The target is a ferritin from Actinomycetes, a member of the family of iron-storage proteins. The binder is a minibinder, a small helical protein of 69 residues. The effects described here come from a structural model: they are likely, but no experiment has verified the structures or the outcomes.

Target sequence: MTAGLTRPRHATRRLESDRARAAASGGLQANLQAALVDLIELELQAKHAHWNVVGADFKAVHELLDTVVDTARSGGDTIAERMRALQAVPDGRSTTVASATHLPPMTAGPAQAGETARTVAGRIATAVGTLRAIRDAVDAEDPSTTDLLHGLVIDLEKDLWMLAAAAQ

Starting binder sequence: DVERVRRAIDGGSPVPELSRLVVEAFRANARRRLAGDDPDEVDAAQRALEELSSRYDQLAIDAWLEGRL

Backbone model:
């Protein structure tokens, strides 16, 4: 049934350019995993902040924080699914995220809107820093994945700018 | 883990001040977790985390504005 078709099926169905598309190297997998864990943590920290924000500018910051949640969640999904398309294995378990993220821990409890906005803007800046730090290595191996990173940076920096403006 | 992070910072982290503050924040968070139900230890650890977070966040925003991130 499938005997003898495995090798021809792979070769026959693939164009020459598709044959150059190998599974992600260990380095590419590690770099995308680093981006993934920071985006997962950013989503969690932004949602925590969204629940706990108080104060005079509450409503504007409360709503901006949920925008950050959406950006981080969508970005994480994009990275994880790209990892799978490259035959890498995303690891989004909470213990993995907690041990590997570059984001510092969130503080507990309610916080004023200005302080909350400043905090999450800083955490977005860290996530952007991770995306930029891996960018050149990712681009050397798979430029299409770099296009995804660029889109994420643009979306995250928009959110950062809005929060930094609200923190004034 | 702290030593591994410190060596990475010294090895060319783009904003080494941020990485140092993250290490200190994780130390403060570990003290918070180890405080159990002791209210004085919980309070001291939480204040340390709040101070480190404030310094970290302002530095991260400044680094981003300056093109370092």
């Amino acid at each position: 049934m499938t005997a003898g078709l495995t090798r021809p099926r792979h070769a026959t169905r693939r164009l020459e350019s598709d044959r150059a598309r190998a599974a992600a190297s260990g380095g590419l997998q590690a770099n995308l995993q680093a981006a993934l864990v920071d985006l997962i943590e950013l989503e969690l920290q932004a949602k925590h902040a969204h629940w706990n924000v108080v104060g005079a500018d509450f409503k504007a910051v409360h709503e901006l924080l949920d925008t950050v949640v959406d950006t981080a969640r969508s970005g994480g999904d994009t990275i994880a699914e790209r990892m799978r398309a490259l035959q890498a294995v995303p690891d989004g378990r909470s213990t993995t995220v907690a041990s590997a993220t570059h984001l510092p821990p969130m503080t507990a409890g309610p916080a004023q809107a200005g302080e909350t906005a400043r905090t999450v803007a800083g955490r977005i800046a860290t996530a952007v820093g991770t995306l930029r730090a891996i960018r050149d290595a990712v681009d050397a191996e798979d430029p299409s994945t770099t296009d995804l990173l660029h889109g994420l940076v643009i979306d995250l920096e928009k959110d950062l700018w809005m929060l930094a403006a609200a923190a004034q | 883990d702290v030593e591994r992070v410190r060596r990475a910072i010294d090895g060319g982290s783009p904003v080494p001040e941020l990485s140092r503050l993250v290490v200190e924040a994780f130390r403060a968070n570990a003290r918070r977790r180890l405080a159990g139900d002791d209210p004085d230890e919980v309070d001291a650890a939480q204040r340390a985390l709040e101070e480190l977070s404030s310094r970290y966040d302002q530095l991260a925003i400044d680094a981003w504005l300056e093109g370092r991130l």

The starting design lays its second and third helices against the target. From helix 2, binder V22 rests on target P104, while F26 and N29 cover target P105. These are nonpolar contacts with a proline-rich loop.

Helix 3 supplies most of the rest. Near its start, binder Q46 hydrogen-bonds to the backbone of target A108 and E50 lies against T107. Further along, S53 hydrogen-bonds to target R123. Y56 covers P104 and hydrogen-bonds to T126, and D57 forms a salt bridge with R123 while also bonding to T119. Beyond them, A60 meets target G122, I61 sits on R118, A121 and G122, and W64 covers E157 and L160 with a hydrogen bond to E157. At the binder's end, L69 nestles against A125 and G129, and its backbone bonds to R132.

Each variant below is built on the template, meaning the best design so far. A substitution is carried forward only when its variant becomes the new template.

## Variant 1: positions 57 and 61

The substitutions are D to Q at position 57 and I to D at position 61, both on helix 3. Together they are predicted to weaken binding greatly, and the template stays as it is. In the template, D57 pairs its negative charge with target R123, and I61 fills a patch formed by R118, A121 and G122. For the variant, the model finds no placement it trusts, so no new contacts can be read. A likely reason is that Q gives up a charge while D puts one where a nonpolar side chain had been, though the pair cannot be separated.

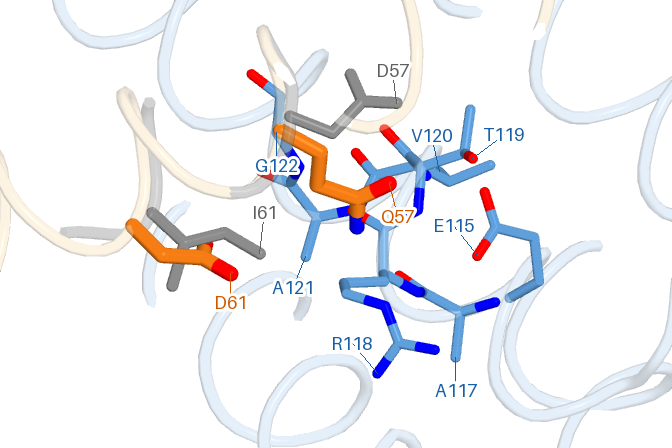
Substitutions D57Q and I61D laid onto the earlier pose, with the old side chains gray, the new ones orange, and target residues including R118, A121, G122 in blue. Each close-up shows one of several predicted models, with close polar atoms joined by dashes; a bond that most other predictions lack is treated as absent in the text.

## Variant 2: positions 46 and 58

Here Q becomes N at position 46 and Q becomes T at position 58. Predicted affinity is essentially unchanged, and the template is kept. The shorter N46 no longer reaches the target, so the hydrogen bond to the backbone of A108 disappears. At position 58, both Q and T only graze target R118. The bond from Q46 may therefore contribute little, unless the second substitution quietly compensates for its loss.

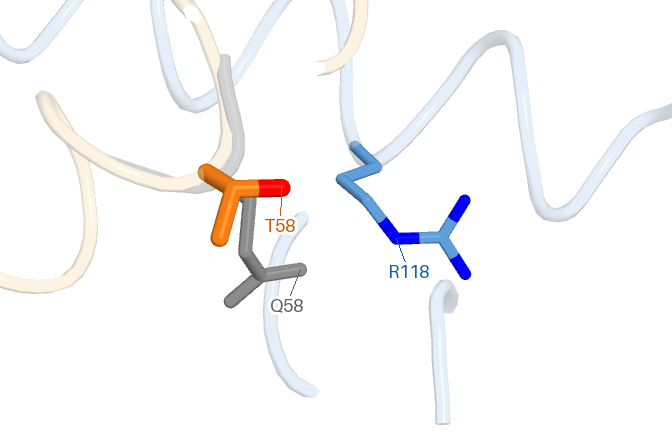
Substitution Q58T beside target R118.

## Variant 3: positions 22 and 49

This variant changes V to I at position 22 and L to F at position 49, enlarging two nonpolar side chains. The modelled interaction gets weaker, and neither change is kept. Yet the contacts grow: I22 reaches target H102 as well as P104, F49 settles on P105, M106 and T107 where L49 made only slight contact, and W64 gains W161. The contacts do not explain the loss. They do show that a fuller interface is not necessarily a better one.

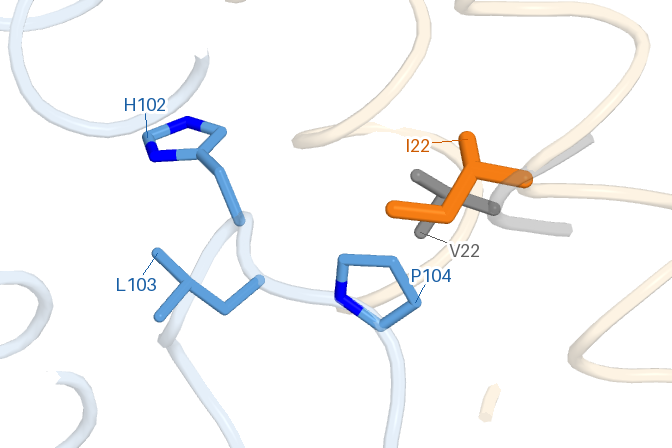
Substitution V22I near target H102, L103 and P104.

## Variant 4: positions 30 and 57

The substitutions are A to E at position 30 and D to R at position 57. This variant is predicted to bind more tightly and becomes the new template, carrying both changes. Residue 30 touches nothing on the target before or after.

Position 57 reverses its charge: the salt bridge with target R123 is replaced by one with E115, while contact with T119, including a hydrogen bond, persists. R57 also lies against R118, a neighbor of like charge. The whole binder shifts. V23 now meets H102 and P104, and R27 hydrogen-bonds to the backbone of A98, but S53 loses its bond to R123, A60 its contact with G122, and I61 its contact with R118. The new salt bridge and the helix 2 contacts plausibly outweigh these losses, but the share owed to each substitution is unknown.

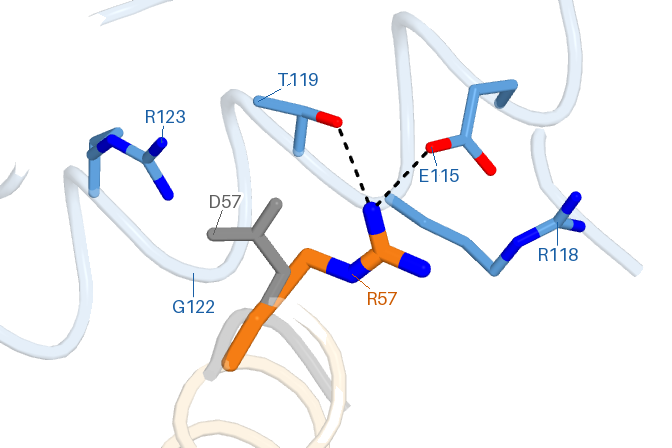
Substitution D57R among target E115, R118, T119, G122 and R123.

## Variant 5: position 19

A single substitution, S to V at position 19, is expected to reduce affinity severely. The template is retained. S19 sits at the start of helix 2, lightly touching target H102 and T126. With V there, the modelled complex has no dependable arrangement. The side chain of S can hydrogen-bond and that of V cannot, so a loss of polarity may matter at this spot, although the light contacts alone would not foretell so large a drop.

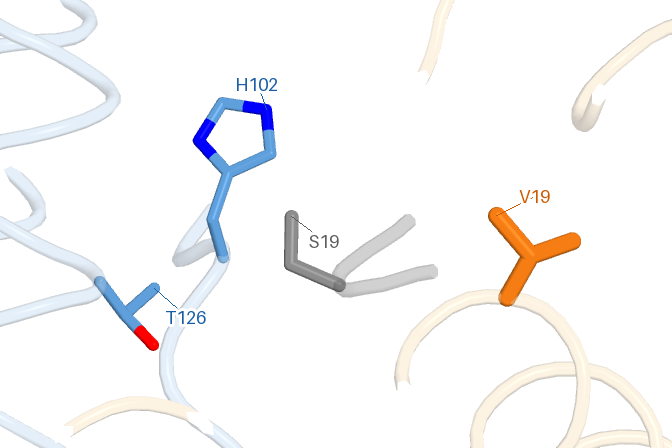
Substitution S19V laid onto the earlier pose, near target H102 and T126.

## Variant 6: positions 22 and 61

V becomes Q at position 22, and I becomes E at position 61. Predicted binding is far weaker, and the template does not change. Both template residues make nonpolar contacts: V22 with target P104, I61 with A121 and G122. The variant yields no reliable pose. Placing polar or charged groups on these nonpolar surfaces is a plausible cause, but which of the two does more harm cannot be told.

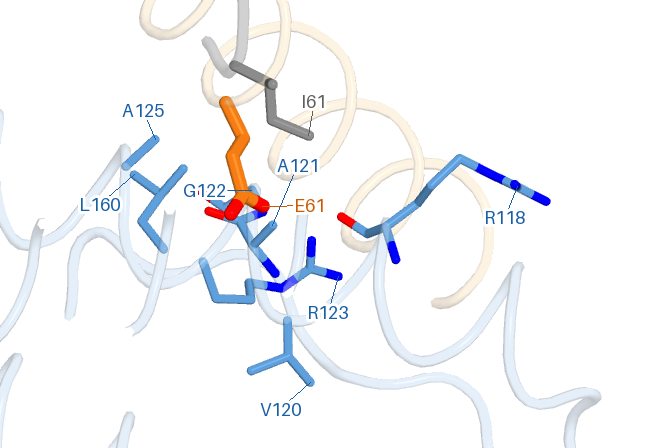
Substitution I61E laid onto the earlier pose, among target residues including R118, A121, G122 and L160.

## Variant 7: position 54

S becomes A at position 54, on helix 3. Predicted affinity rises, and the substitution joins the template. Neither side chain touches the target, so interface contacts cannot account for the gain. Alanine generally favors helices more than serine does, and a steadier binder helix is one possible explanation.

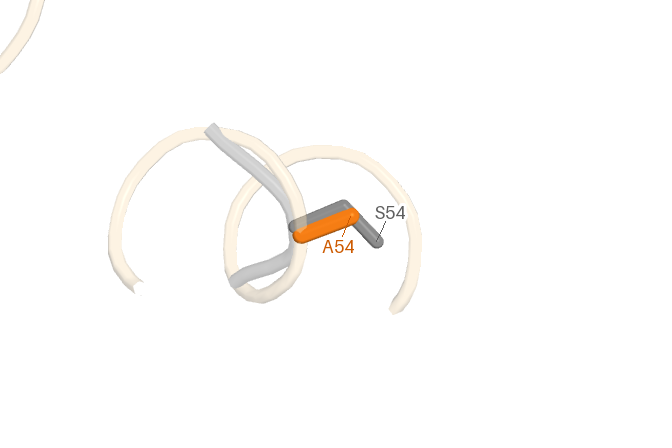
Substitution S54A, with no target residue close enough to be drawn.

## Variant 8: positions 27 and 61

The changes are R to K at position 27 and I to M at position 61. Although both look conservative, the variant is predicted to bind much more weakly and is set aside. In the template, R27 hydrogen-bonds to the backbone of target A98, S99 and T101 and rests on S99. K27 keeps its positive charge but only the bond and contact at S99. M61 touches R118 and A121 but leaves G122. The lost hydrogen bonds probably contribute, which suggests that charge alone does not replace arginine; the part played by M61 remains open.

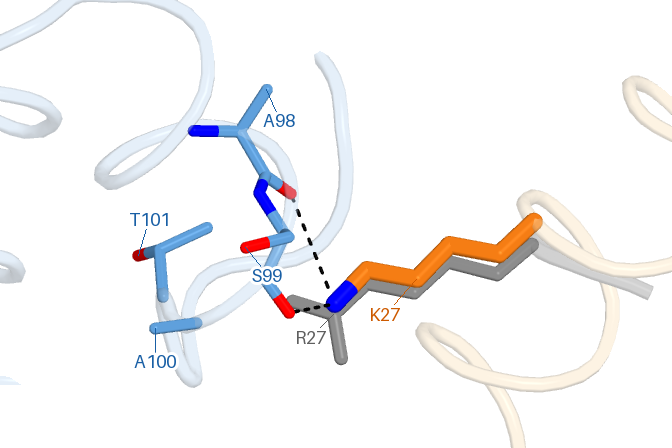
Substitution R27K near target A98, S99, A100 and T101.

## Variant 9: positions 19 and 57

This variant combines S to N at position 19 with R to A at position 57. It is predicted to bind more tightly, and both substitutions enter the template. N19 keeps the hydrogen bond that S19 makes to the backbone of target H102.

At position 57, A gives up the salt bridge with E115 and the hydrogen bond to T119, retaining only light contact with R118, T119, G122 and R123. Nearby, Q58 and I61 both come to rest on R118, while the backbone of L69 loses its bond to R132. Removing R57 also removes a positive charge beside R118, which may be what helps, but the effect of N19 is not isolated.

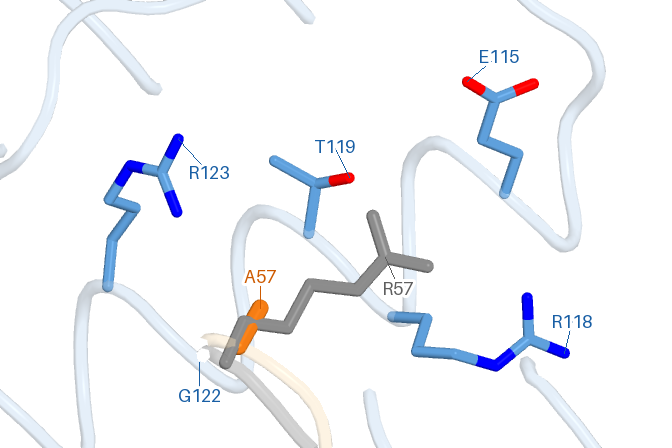
Substitution R57A near target E115, R118, T119, G122 and R123.

## Variant 10: positions 27 and 58

R becomes L at position 27, and Q becomes R at position 58. The modelled interaction gets much weaker, leaving the template untouched. L27 cannot make the side-chain hydrogen bonds that R27 gives to the backbone of A98, S99 and T101. R58 brings positive charge toward target R118, where Q58 had been resting. Either change could hurt, and with no trustworthy pose the two cannot be told apart.

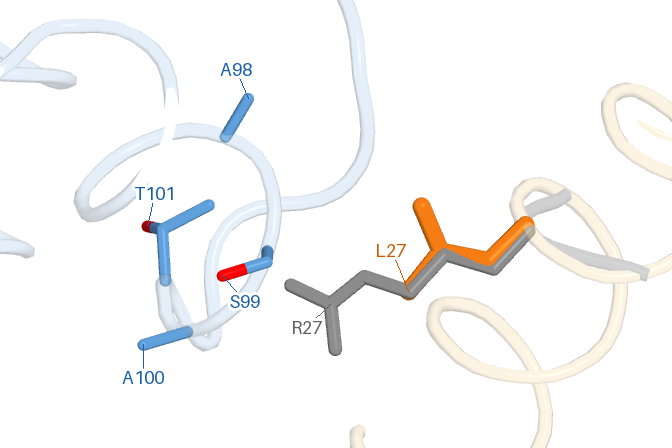
Substitution R27L laid onto the earlier pose, near target A98, S99, A100 and T101.

## Variant 11: position 57

The only substitution is A to V at position 57. It is predicted to lower affinity sharply, so A57 stays. A57 lies lightly against R118, T119, G122 and R123 of the target, and with V the model no longer settles on a credible pose. Size alone is a poor explanation, because the larger R was accepted here in an earlier template. V carries its bulk close to the backbone, which may fit badly, but the contacts do not decide the matter.

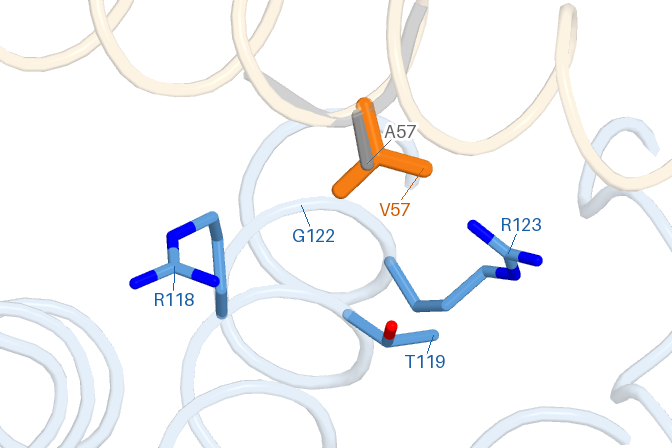
Substitution A57V laid onto the earlier pose, near target R118, T119, G122 and R123.

## Variant 12: position 60

A is replaced by P at position 60, within helix 3. Predicted binding is much weaker, and the template stands. P60 actually sits more firmly on target G122 than A60 does. Elsewhere, however, Y56 loses both its contact with P104 and its hydrogen bond to T126, and N19 exchanges its bond to the backbone of H102 for one to T126. Proline disrupts regular helix hydrogen bonding, so a disturbed helix 3 is the likely cause.

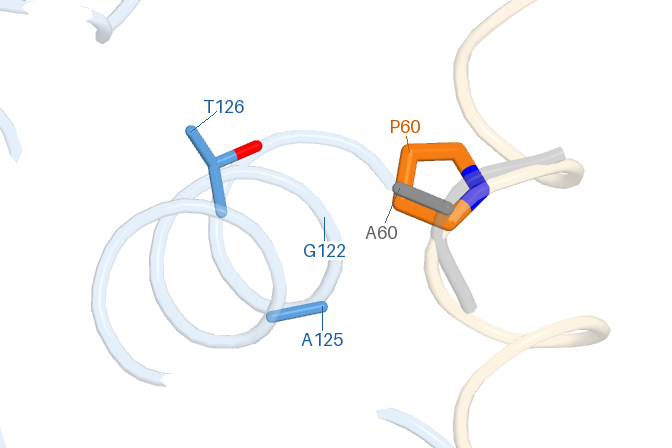
Substitution A60P near target G122, A125 and T126.

## Variant 13: positions 30 and 54

Here E goes to A at position 30 and S returns in place of A at position 54. The variant is expected to bind far more weakly, and the template keeps E30 and A54. Neither residue touches the target in the template, and the variant has no pose worth interpreting. Direct contacts therefore offer no explanation. The result agrees with the earlier gain from A54, but the loss of E30 could be equally responsible.

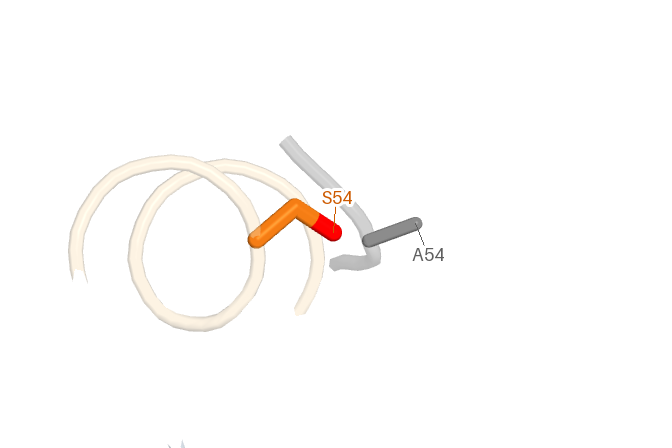
Substitution A54S, with no target residue close enough to be drawn.

## Variant 14: positions 22 and 27

V becomes E at position 22, and R becomes M at position 27. Predicted affinity falls steeply; the template is unchanged. V22 offers a nonpolar surface to target P104, while R27 holds the backbone of A98, S99 and T101. The substitutions put a charge at the first site and remove the hydrogen-bonding side chain from the second. Both are plausible faults, and the lack of a firm pose leaves their shares unknown.

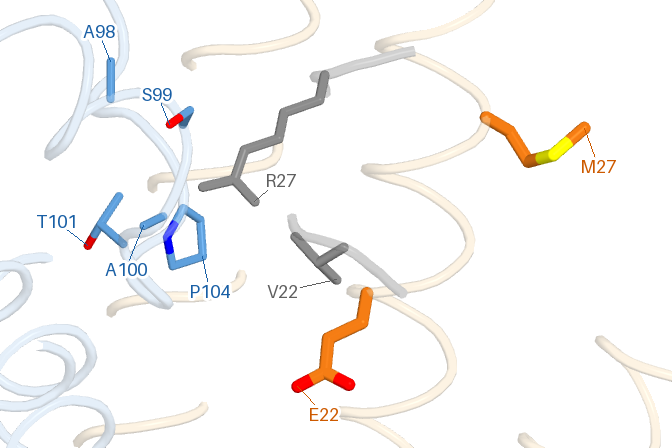
Substitutions V22E and R27M laid onto the earlier pose, near target A98, S99, A100, T101 and P104.

## Variant 15: position 27

R becomes Q at position 27, with nothing else altered. The variant is predicted to bind more weakly, though the loss is not among the severe ones, and R27 remains. Q27 keeps a hydrogen bond to the backbone of S99 but loses those to A98 and T101, along with the contact against S99. Its shorter, uncharged side chain probably cannot replace the wider reach of R.

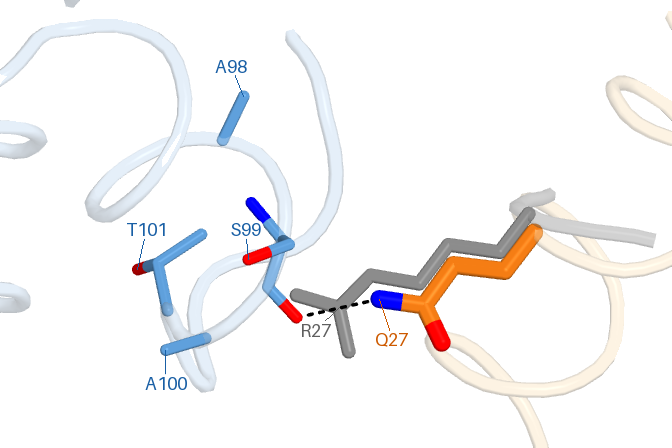
Substitution R27Q near target A98, S99, A100 and T101.

## Variant 16: position 53

S becomes V at position 53, on helix 3. Predicted binding is weaker, and S53 is kept. S53 lightly touches target P104 and R123; V53 rests more fully on P104. The added nonpolar contact does not bring a gain, and the contacts give no clear reason.

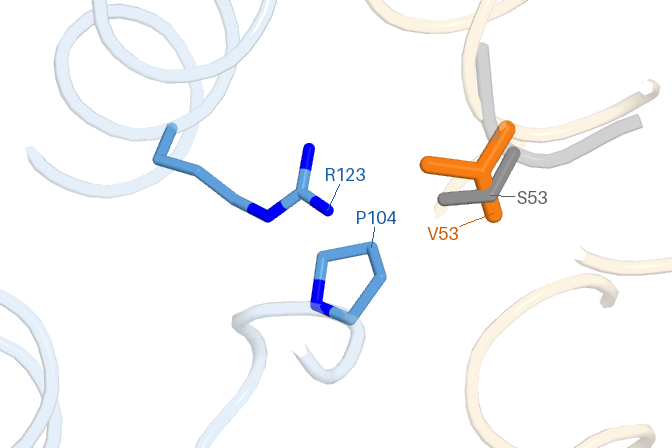
Substitution S53V near target P104 and R123.

## The final design

The best design overall is the template from variant 9, carrying S19N, A30E, S54A and D57A relative to the start. It is predicted to bind far more tightly than the starting design, with a confidently modelled interface.

Final binder sequence: DVERVRRAIDGGSPVPELNRLVVEAFRANERRRLAGDDPDEVDAAQRALEELSARYAQLAIDAWLEGRL

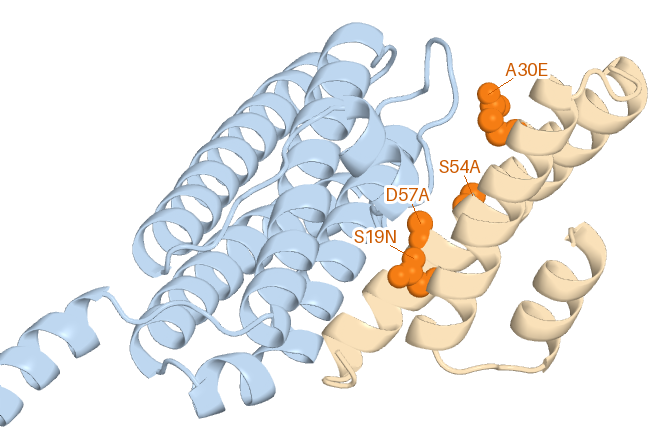
The whole final complex, with the target pale blue, the binder pale orange, and the side chains that differ from the start shown as orange spheres.

## What this target wants from a binder

The predictions favor a nonpolar face on helix 2 against the target's H102 to P105 loop, with V22 and V23 on P104 and F26 on P105. At position 22, V is the best choice seen; I, Q and E all appear in weaker variants, though always with a second change.

Beside that face, position 27 calls for arginine, whose side chain bonds to the backbone of A98, S99 and T101. Q alone weakens predicted binding, and K, L and M occur only in much weaker pairs. Position 19 favors a small polar side chain that can bond to the backbone of H102: S and N both do so, whereas V is strongly disfavored.

On helix 3, I61 suits the patch formed by R118, A121 and G122. D, E and M there all accompany large predicted losses, again in pairs. Y56 and W64 add aromatic contacts and hydrogen bonds, but no variant tests them directly. Position 57 tolerates R and does better with A in a paired change, while V is best avoided. Near R118, the predictions give reason for caution with added positive charge, without proving it harmful.

Proline at position 60 should be avoided, and S53 is better left alone. Residues away from the target matter too: A54 is favored on its own evidence, and E30 only as part of pairs. Finally, added contact is no guarantee of stronger predicted binding, as the larger side chains at positions 22, 49 and 53 show.